Substitutions in a Nanobody Designed Against a DUF1643 Protein

The starting design is a 112-residue nanobody (VHH) modelled against a DUF1643 domain-containing protein from Agathobaculum.

Target: MIQDYAHDRNNTVRYTLGKYITKPLIFFGINPSTASIEKNDATISIIEHIAKLRHYDGYMMLNIYPLRATRIDSTFPEKCDVDICEKNLHYIEKTIYKGAEVVAAWGNHICDRDYFTDILDRINRLVKEKGATWLCLSVTKGGHPHHPTRLAYNKMSFDIFDMDTYIQNMRNTK

Starting design: EVQLVESGGGLVQAGGSLRLSCVASGIDADGYATAWYRQPPGNERDWVATIYPDFPPYADSVKGRFTVSRDNAKNTLYLQMNSLEPEDTATYYCWDAGREIWGQGTLVTVSS

Every verdict on binding comes from scoring a predicted interface, so structures and outcomes are computed, not measured. Numbering is sequential along each chain and follows no antibody scheme.

The nanobody spans a target helix and neighbouring loops. Its CDR2 lies along the helix, where Thr50 hydrogen-bonds to target Ser45, Pro57 rests on the same serine, and Phe55 meets target His49. Binder Tyr52 reaches from target Ile46 on the helix to Tyr153 in a loop. CDR1 pairs with that loop's backbone through Gly31 and Ala33, while Glu100 of CDR3 forms a salt bridge with target Arg150. Framework Trp47 covers target Asn40, Asp41 and Ser45. Each trial alters the best design so far, called the template.

1. P57F with E100D gives a far poorer predicted binder. Phe57 extends beyond the proline's contact with target Ser45 to Glu48 and His49, and the shorter Asp100 still pairs with target Arg150. CDR1 shifts, however: Ala33 loses target Thr149, while Gly31 and Tyr32 gain contacts farther along that loop. These exchanges do not clearly explain so large a loss, and the template is unchanged.

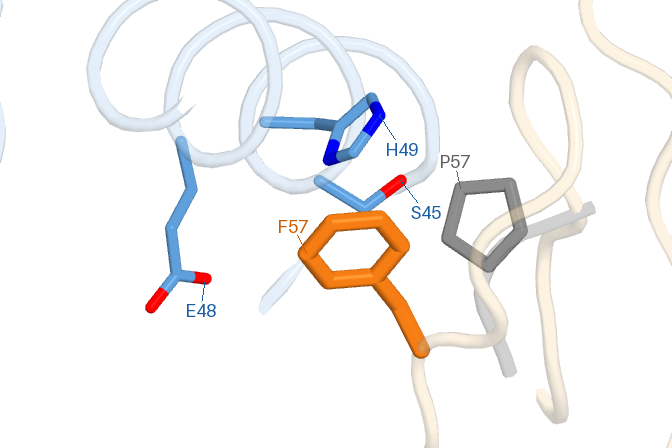
P57F, with the old side chain in gray, the new one in orange, and target Ser45, Glu48 and His49 in blue. Dashes in these pictures mark polar contacts in a single prediction; the discussion ignores those that don't recur across predictions.

2. A29F with P57F comes out far behind in the prediction. In the template, Ala29 of CDR1 has no stable target contact and Pro57 touches target Ser45. The variant cannot be placed reliably, so its contacts are unknown and neither substitution can be singled out.

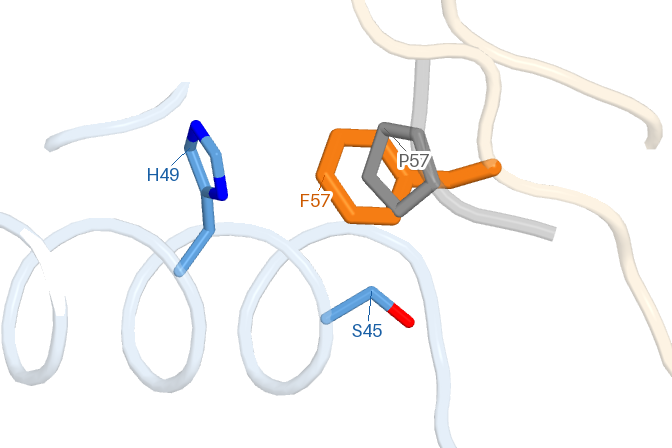
P57F beside target Ser45 and His49.

3. Combining G31L and Y52W is predicted to be severely damaging. Gly31's backbone hydrogen bonds to target Leu151 and Ala152 disappear, and Leu31 only grazes target Tyr153. Trp52 adds contact with target His49 and Met156 but lacks the tyrosine's hydrogen bonds to the loop. Binder Ala33 also loses its backbone bond, so weaker attachment to this loop plausibly outweighs the extra packing.

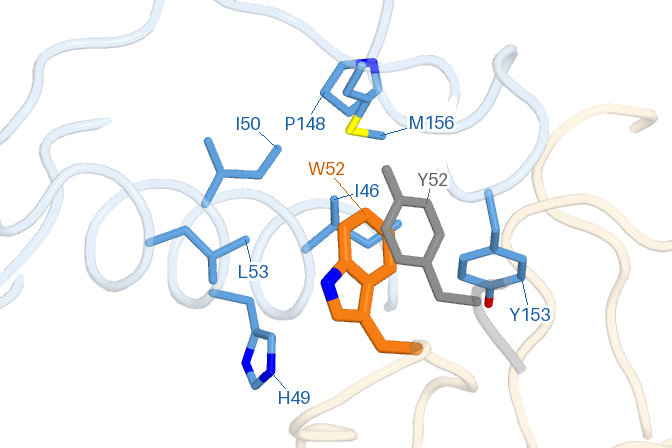
Y52W among target residues including Ile46, His49, Tyr153 and Met156.

4. The variant with Y52V and F55L is a poorer predicted binder. Val52 touches target His49 and Tyr153, but gives up the tyrosine's contact with Ile46 and has no hydroxyl to bond with the loop. Leu55 only brushes target His49, against which the phenylalanine lay. Both smaller side chains probably fill this surface less well. The starting design remains the template.

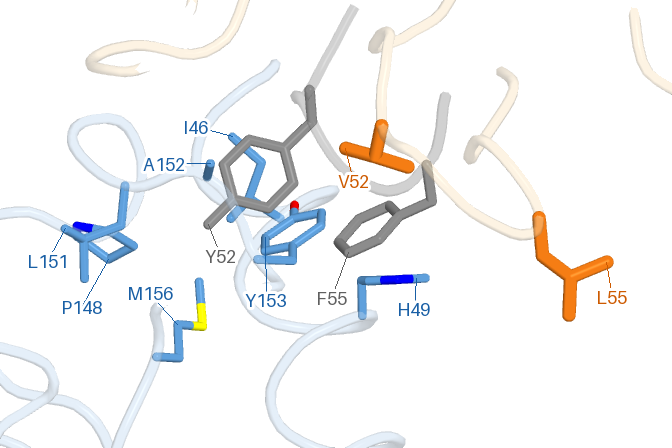
Y52V and F55L near target Ile46, His49, Leu151 and Tyr153.

5. Together, T34M, Y52W and P57F come out ahead in the prediction. Where Tyr52 packed against target Ile46 and Tyr153, Trp52 also reaches His49, Ile50, Leu151 and Met156, and it retains a hydrogen bond to the Leu151 backbone. Phe57 adds target His49 to its Ser45 contact, and CDR1 shifts as in trial 1. Binder position 34 has no stable target contact before or after. The broad indole seems to suit the largely hydrophobic pocket between helix and loop. Yet Y52W and P57F have each appeared in poorer variants, so any benefit probably depends on the accompanying changes. All three substitutions enter the template.

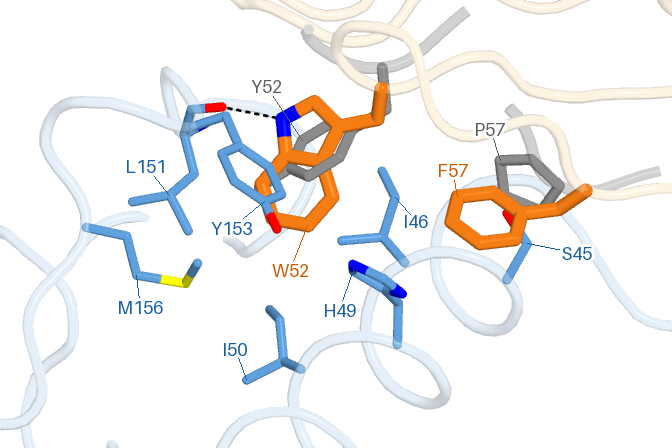
Y52W and P57F with target Ser45, Ile46, His49, Ile50, Leu151, Tyr153 and Met156.

6. G31L with W52S falls far behind the new template in the prediction. Leu31 preserves the glycine's backbone bond to target Tyr153. Ser52 hydrogen-bonds to target His49 but abandons the rest of the pocket that tryptophan occupied. Lost nonpolar packing is the likelier cause, although the trial does not isolate it.

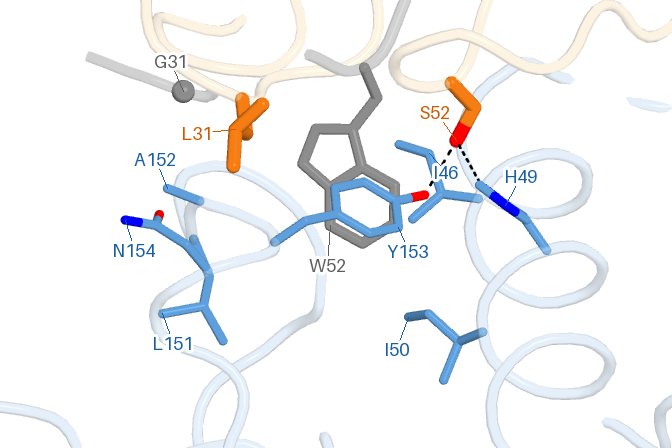
W52S and G31L near target Ile46, His49, Leu151 and Tyr153.

7. The set T50D, F55V and F57Y is predicted to be highly damaging. In the template, Thr50 bonds to target Ser45 and both phenylalanines contact target His49. No dependable arrangement emerges for the variant. A charge against the helix and the loss of a ring could both be costly, but this is conjecture.

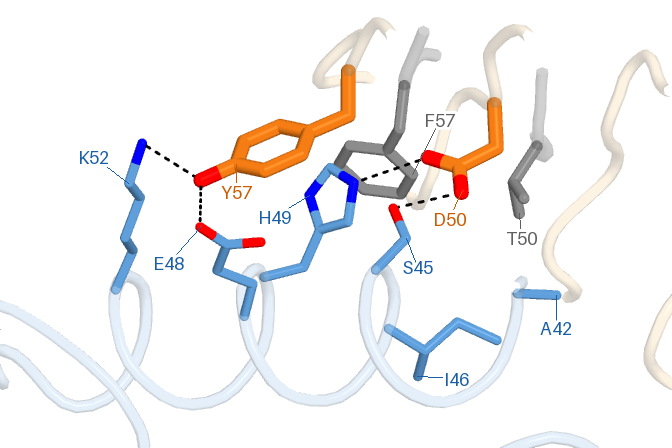
F57Y and T50D near target Ala42, Ser45, Ile46 and His49.

8. W52I and E100Q yield a much poorer predicted binder. Ile52 keeps contact with target Ile46, His49 and Tyr153 but loses Ile50, Leu151 and Met156, and its side chain cannot hydrogen-bond. Neutral Gln100 trades the salt bridge with target Arg150 for a hydrogen bond to Thr149. Both the underfilled pocket and the missing charge pair may contribute.

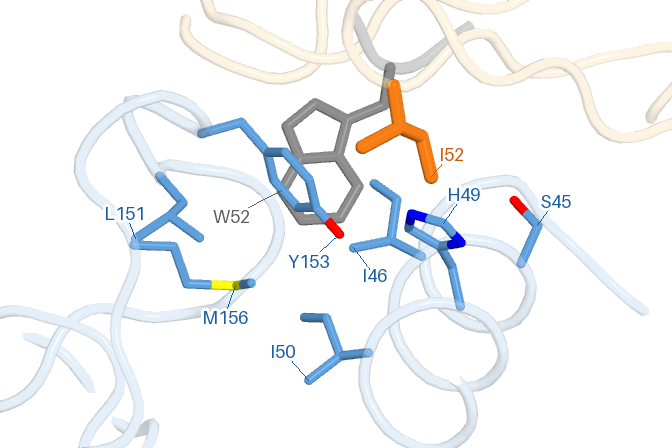
W52I among target residues including Ile46, His49, Ile50 and Tyr153.

9. With A33S and A35V, the design comes out far behind in the prediction. Ala33 lay against target Ile46, whereas Ser33 bonds to the backbone of target Thr149. Val35 loses the alanine's faint contact with target Ala42. Binder Gly31 and Tyr37 also lose their bonds to target Tyr153 and Ala42, respectively, suggesting that even modest added bulk here disturbs the fit.

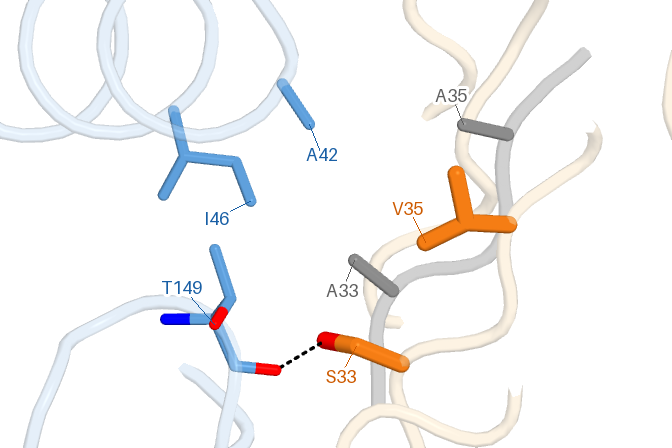
A33S and A35V with target Ala42, Ile46 and Thr149.

10. D28P with Y58S is predicted to be advantageous. Neither position, in CDR1 and CDR2 respectively, has a stable target contact before or after, and binder Trp95 loses its packing against target Ala42. The contacts do not account for the gain, though proline might restrain CDR1 in a useful shape. Both substitutions join the template.

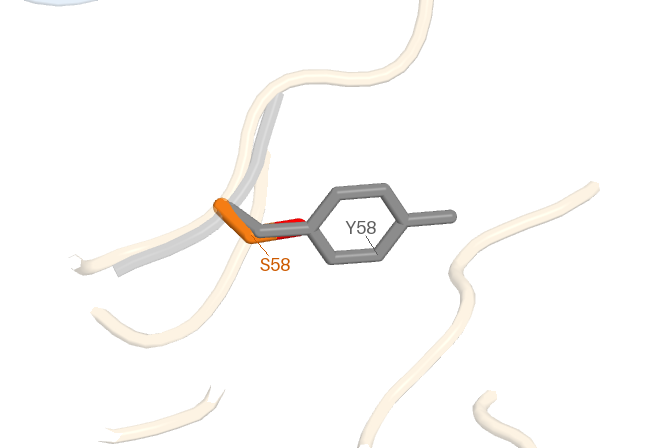
Y58S, with no target residue near enough to be drawn.

11. T50P, F55Y and E100G make a far poorer predicted binder. The replaced residues bonded to target Ser45, packed against target His49 and Tyr153, and paired with target Arg150, respectively. The variant's placement is too uncertain to describe, but proline lacks threonine's hydroxyl and glycine cannot form the salt bridge, which may explain the decline.

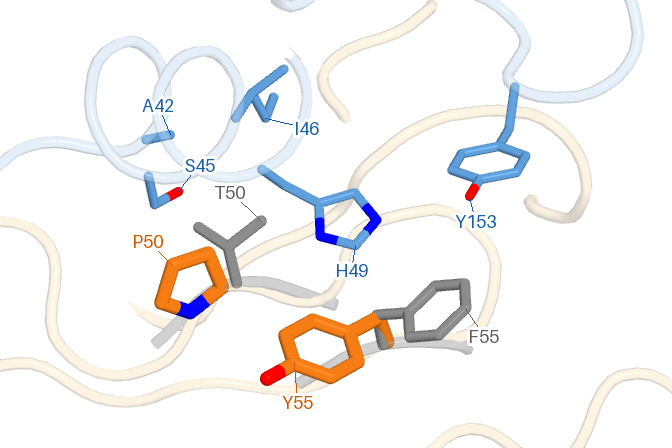
F55Y and T50P, overlaid on the template's pose, with target Ala42, Ser45, Ile46, His49 and Tyr153.

12. The pair T50S and P53L is predicted to be strongly damaging. Locally little changes: Ser50 still bonds to target Ser45, and Leu53 touches target Tyr153 as proline did. However, binder Gly31 and Trp52 lose their bonds to target Tyr153 and Leu151, while binder Ala33 and Trp52 gain bonds to target Thr149 and Pro148. The indole also leaves Tyr153, so the loop may be held less favorably.

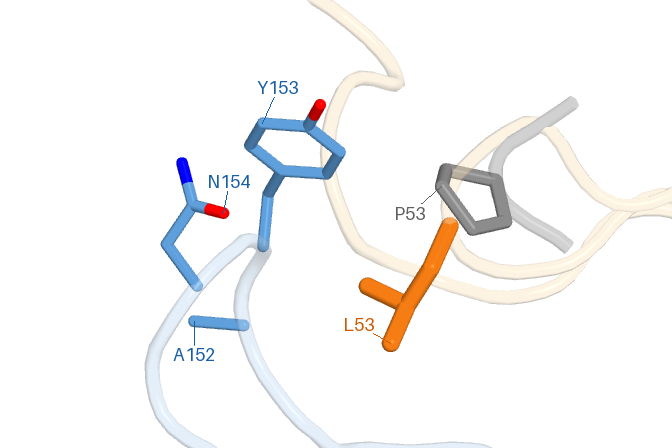
P53L beside target Ala152, Tyr153 and Asn154.

13. A35G with P53S gives a better predicted binder. Ser53 keeps the proline's contact with target Tyr153, and binder position 35 has no stable target contact in either design, so the contacts leave the gain unexplained. Set beside Val35 and Leu53 in trials 9 and 12, the result hints that small residues suit these positions. Both substitutions are carried forward.

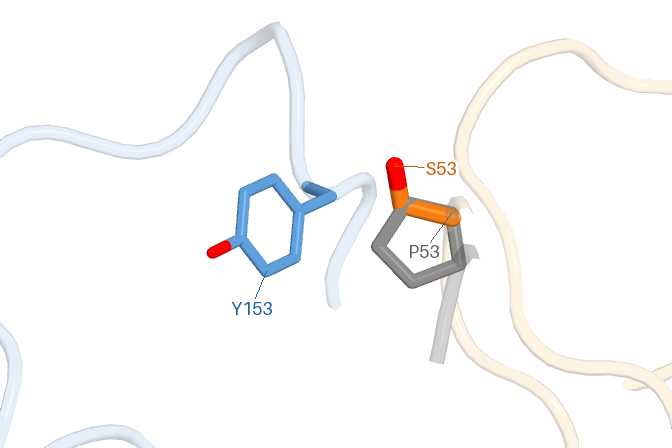
P53S beside target Tyr153.

14. T50L with W95Y is predicted to be tolerated, with about the same result as the template. Thr50 by now only grazes target Ala42 and Ile46, and the larger Leu50 packs against both. Tyr95 in CDR3 loses the tryptophan's marginal contact with target Arg150. Target Asn40 gains hydrogen bonds from binder Ser58 and Asp60 but loses contact with binder Trp47. Gains and losses may cancel, and the template is kept.

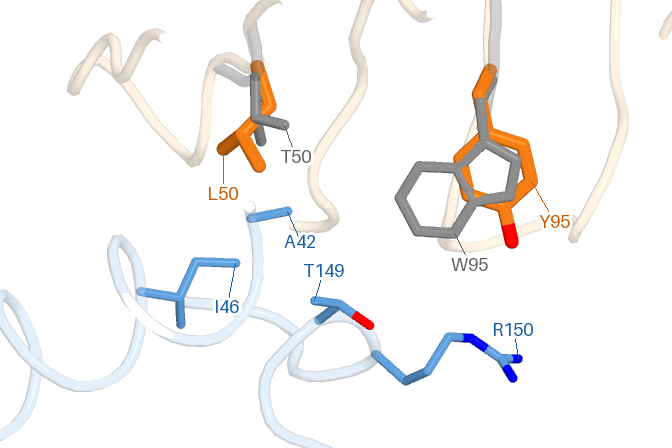
T50L and W95Y with target Ala42, Ile46, Thr149 and Arg150.

15. Y32H with W52D ends up far behind in the prediction. In the template, Tyr32 lies across target Arg150, Leu151 and Ala152, and Trp52 fills the pocket. The variant has no trustworthy placement, but a short, charged aspartate would be expected to suit that pocket badly. His32's share of the loss is unknown.

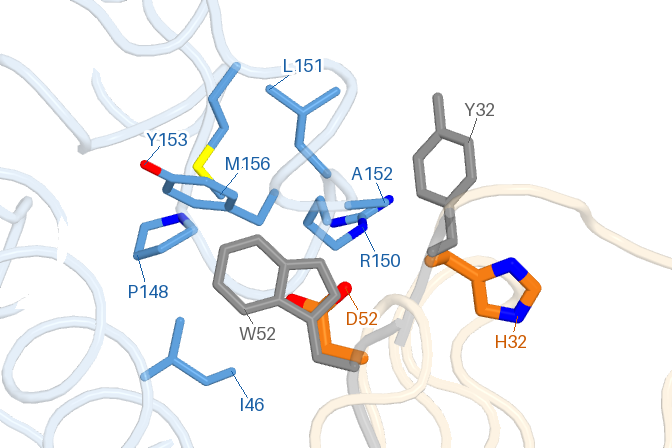
W52D and Y32H near target Ile46, Arg150, Leu151, Tyr153 and Met156.

The best design is that of trial 13, a far better predicted binder than the start, with a confidently modelled interface. It carries D28P, T34M, A35G, Y52W, P53S, P57F and Y58S.

Final design: EVQLVESGGGLVQAGGSLRLSCVASGIPADGYAMGWYRQPPGNERDWVATIWSDFPFSADSVKGRFTVSRDNAKNTLYLQMNSLEPEDTATYYCWDAGREIWGQGTLVTVSS

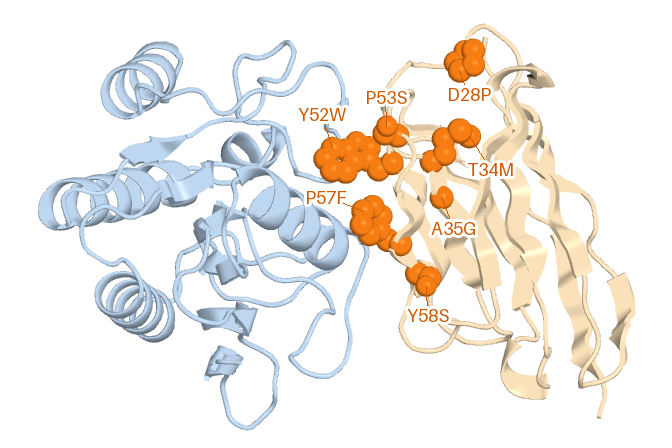
The whole final complex, with the target in pale blue, the binder in pale orange, and side chains that differ from the start as orange spheres.

The predictions favor a binder that holds the target's helix and its Arg150 to Asn154 loop together. At the centre is a large aromatic residue at binder position 52, where tryptophan both fills the pocket and bonds to the backbone of target Leu151. Phenylalanines at 55 and 57 accompany it against target His49, while framework Trp47 covers target Asn40 to Ala42. Along the loop, the favored design has Gly31 pairing with the backbone of target Tyr153, Asp30 bonding to target Asn154, and the ring of Tyr32 and acid of Glu100 engaging target Arg150. Small residues appear preferable at binder positions 33, 35 and 53.

The predictions disfavor variants with a smaller or charged residue at binder position 52, leucine at 31, an aliphatic residue at 55, or a replacement for Glu100. Because every trial combines substitutions, these preferences are inferences, and a side chain is best judged together with its neighbours and the backbone hydrogen bonds that survive the change.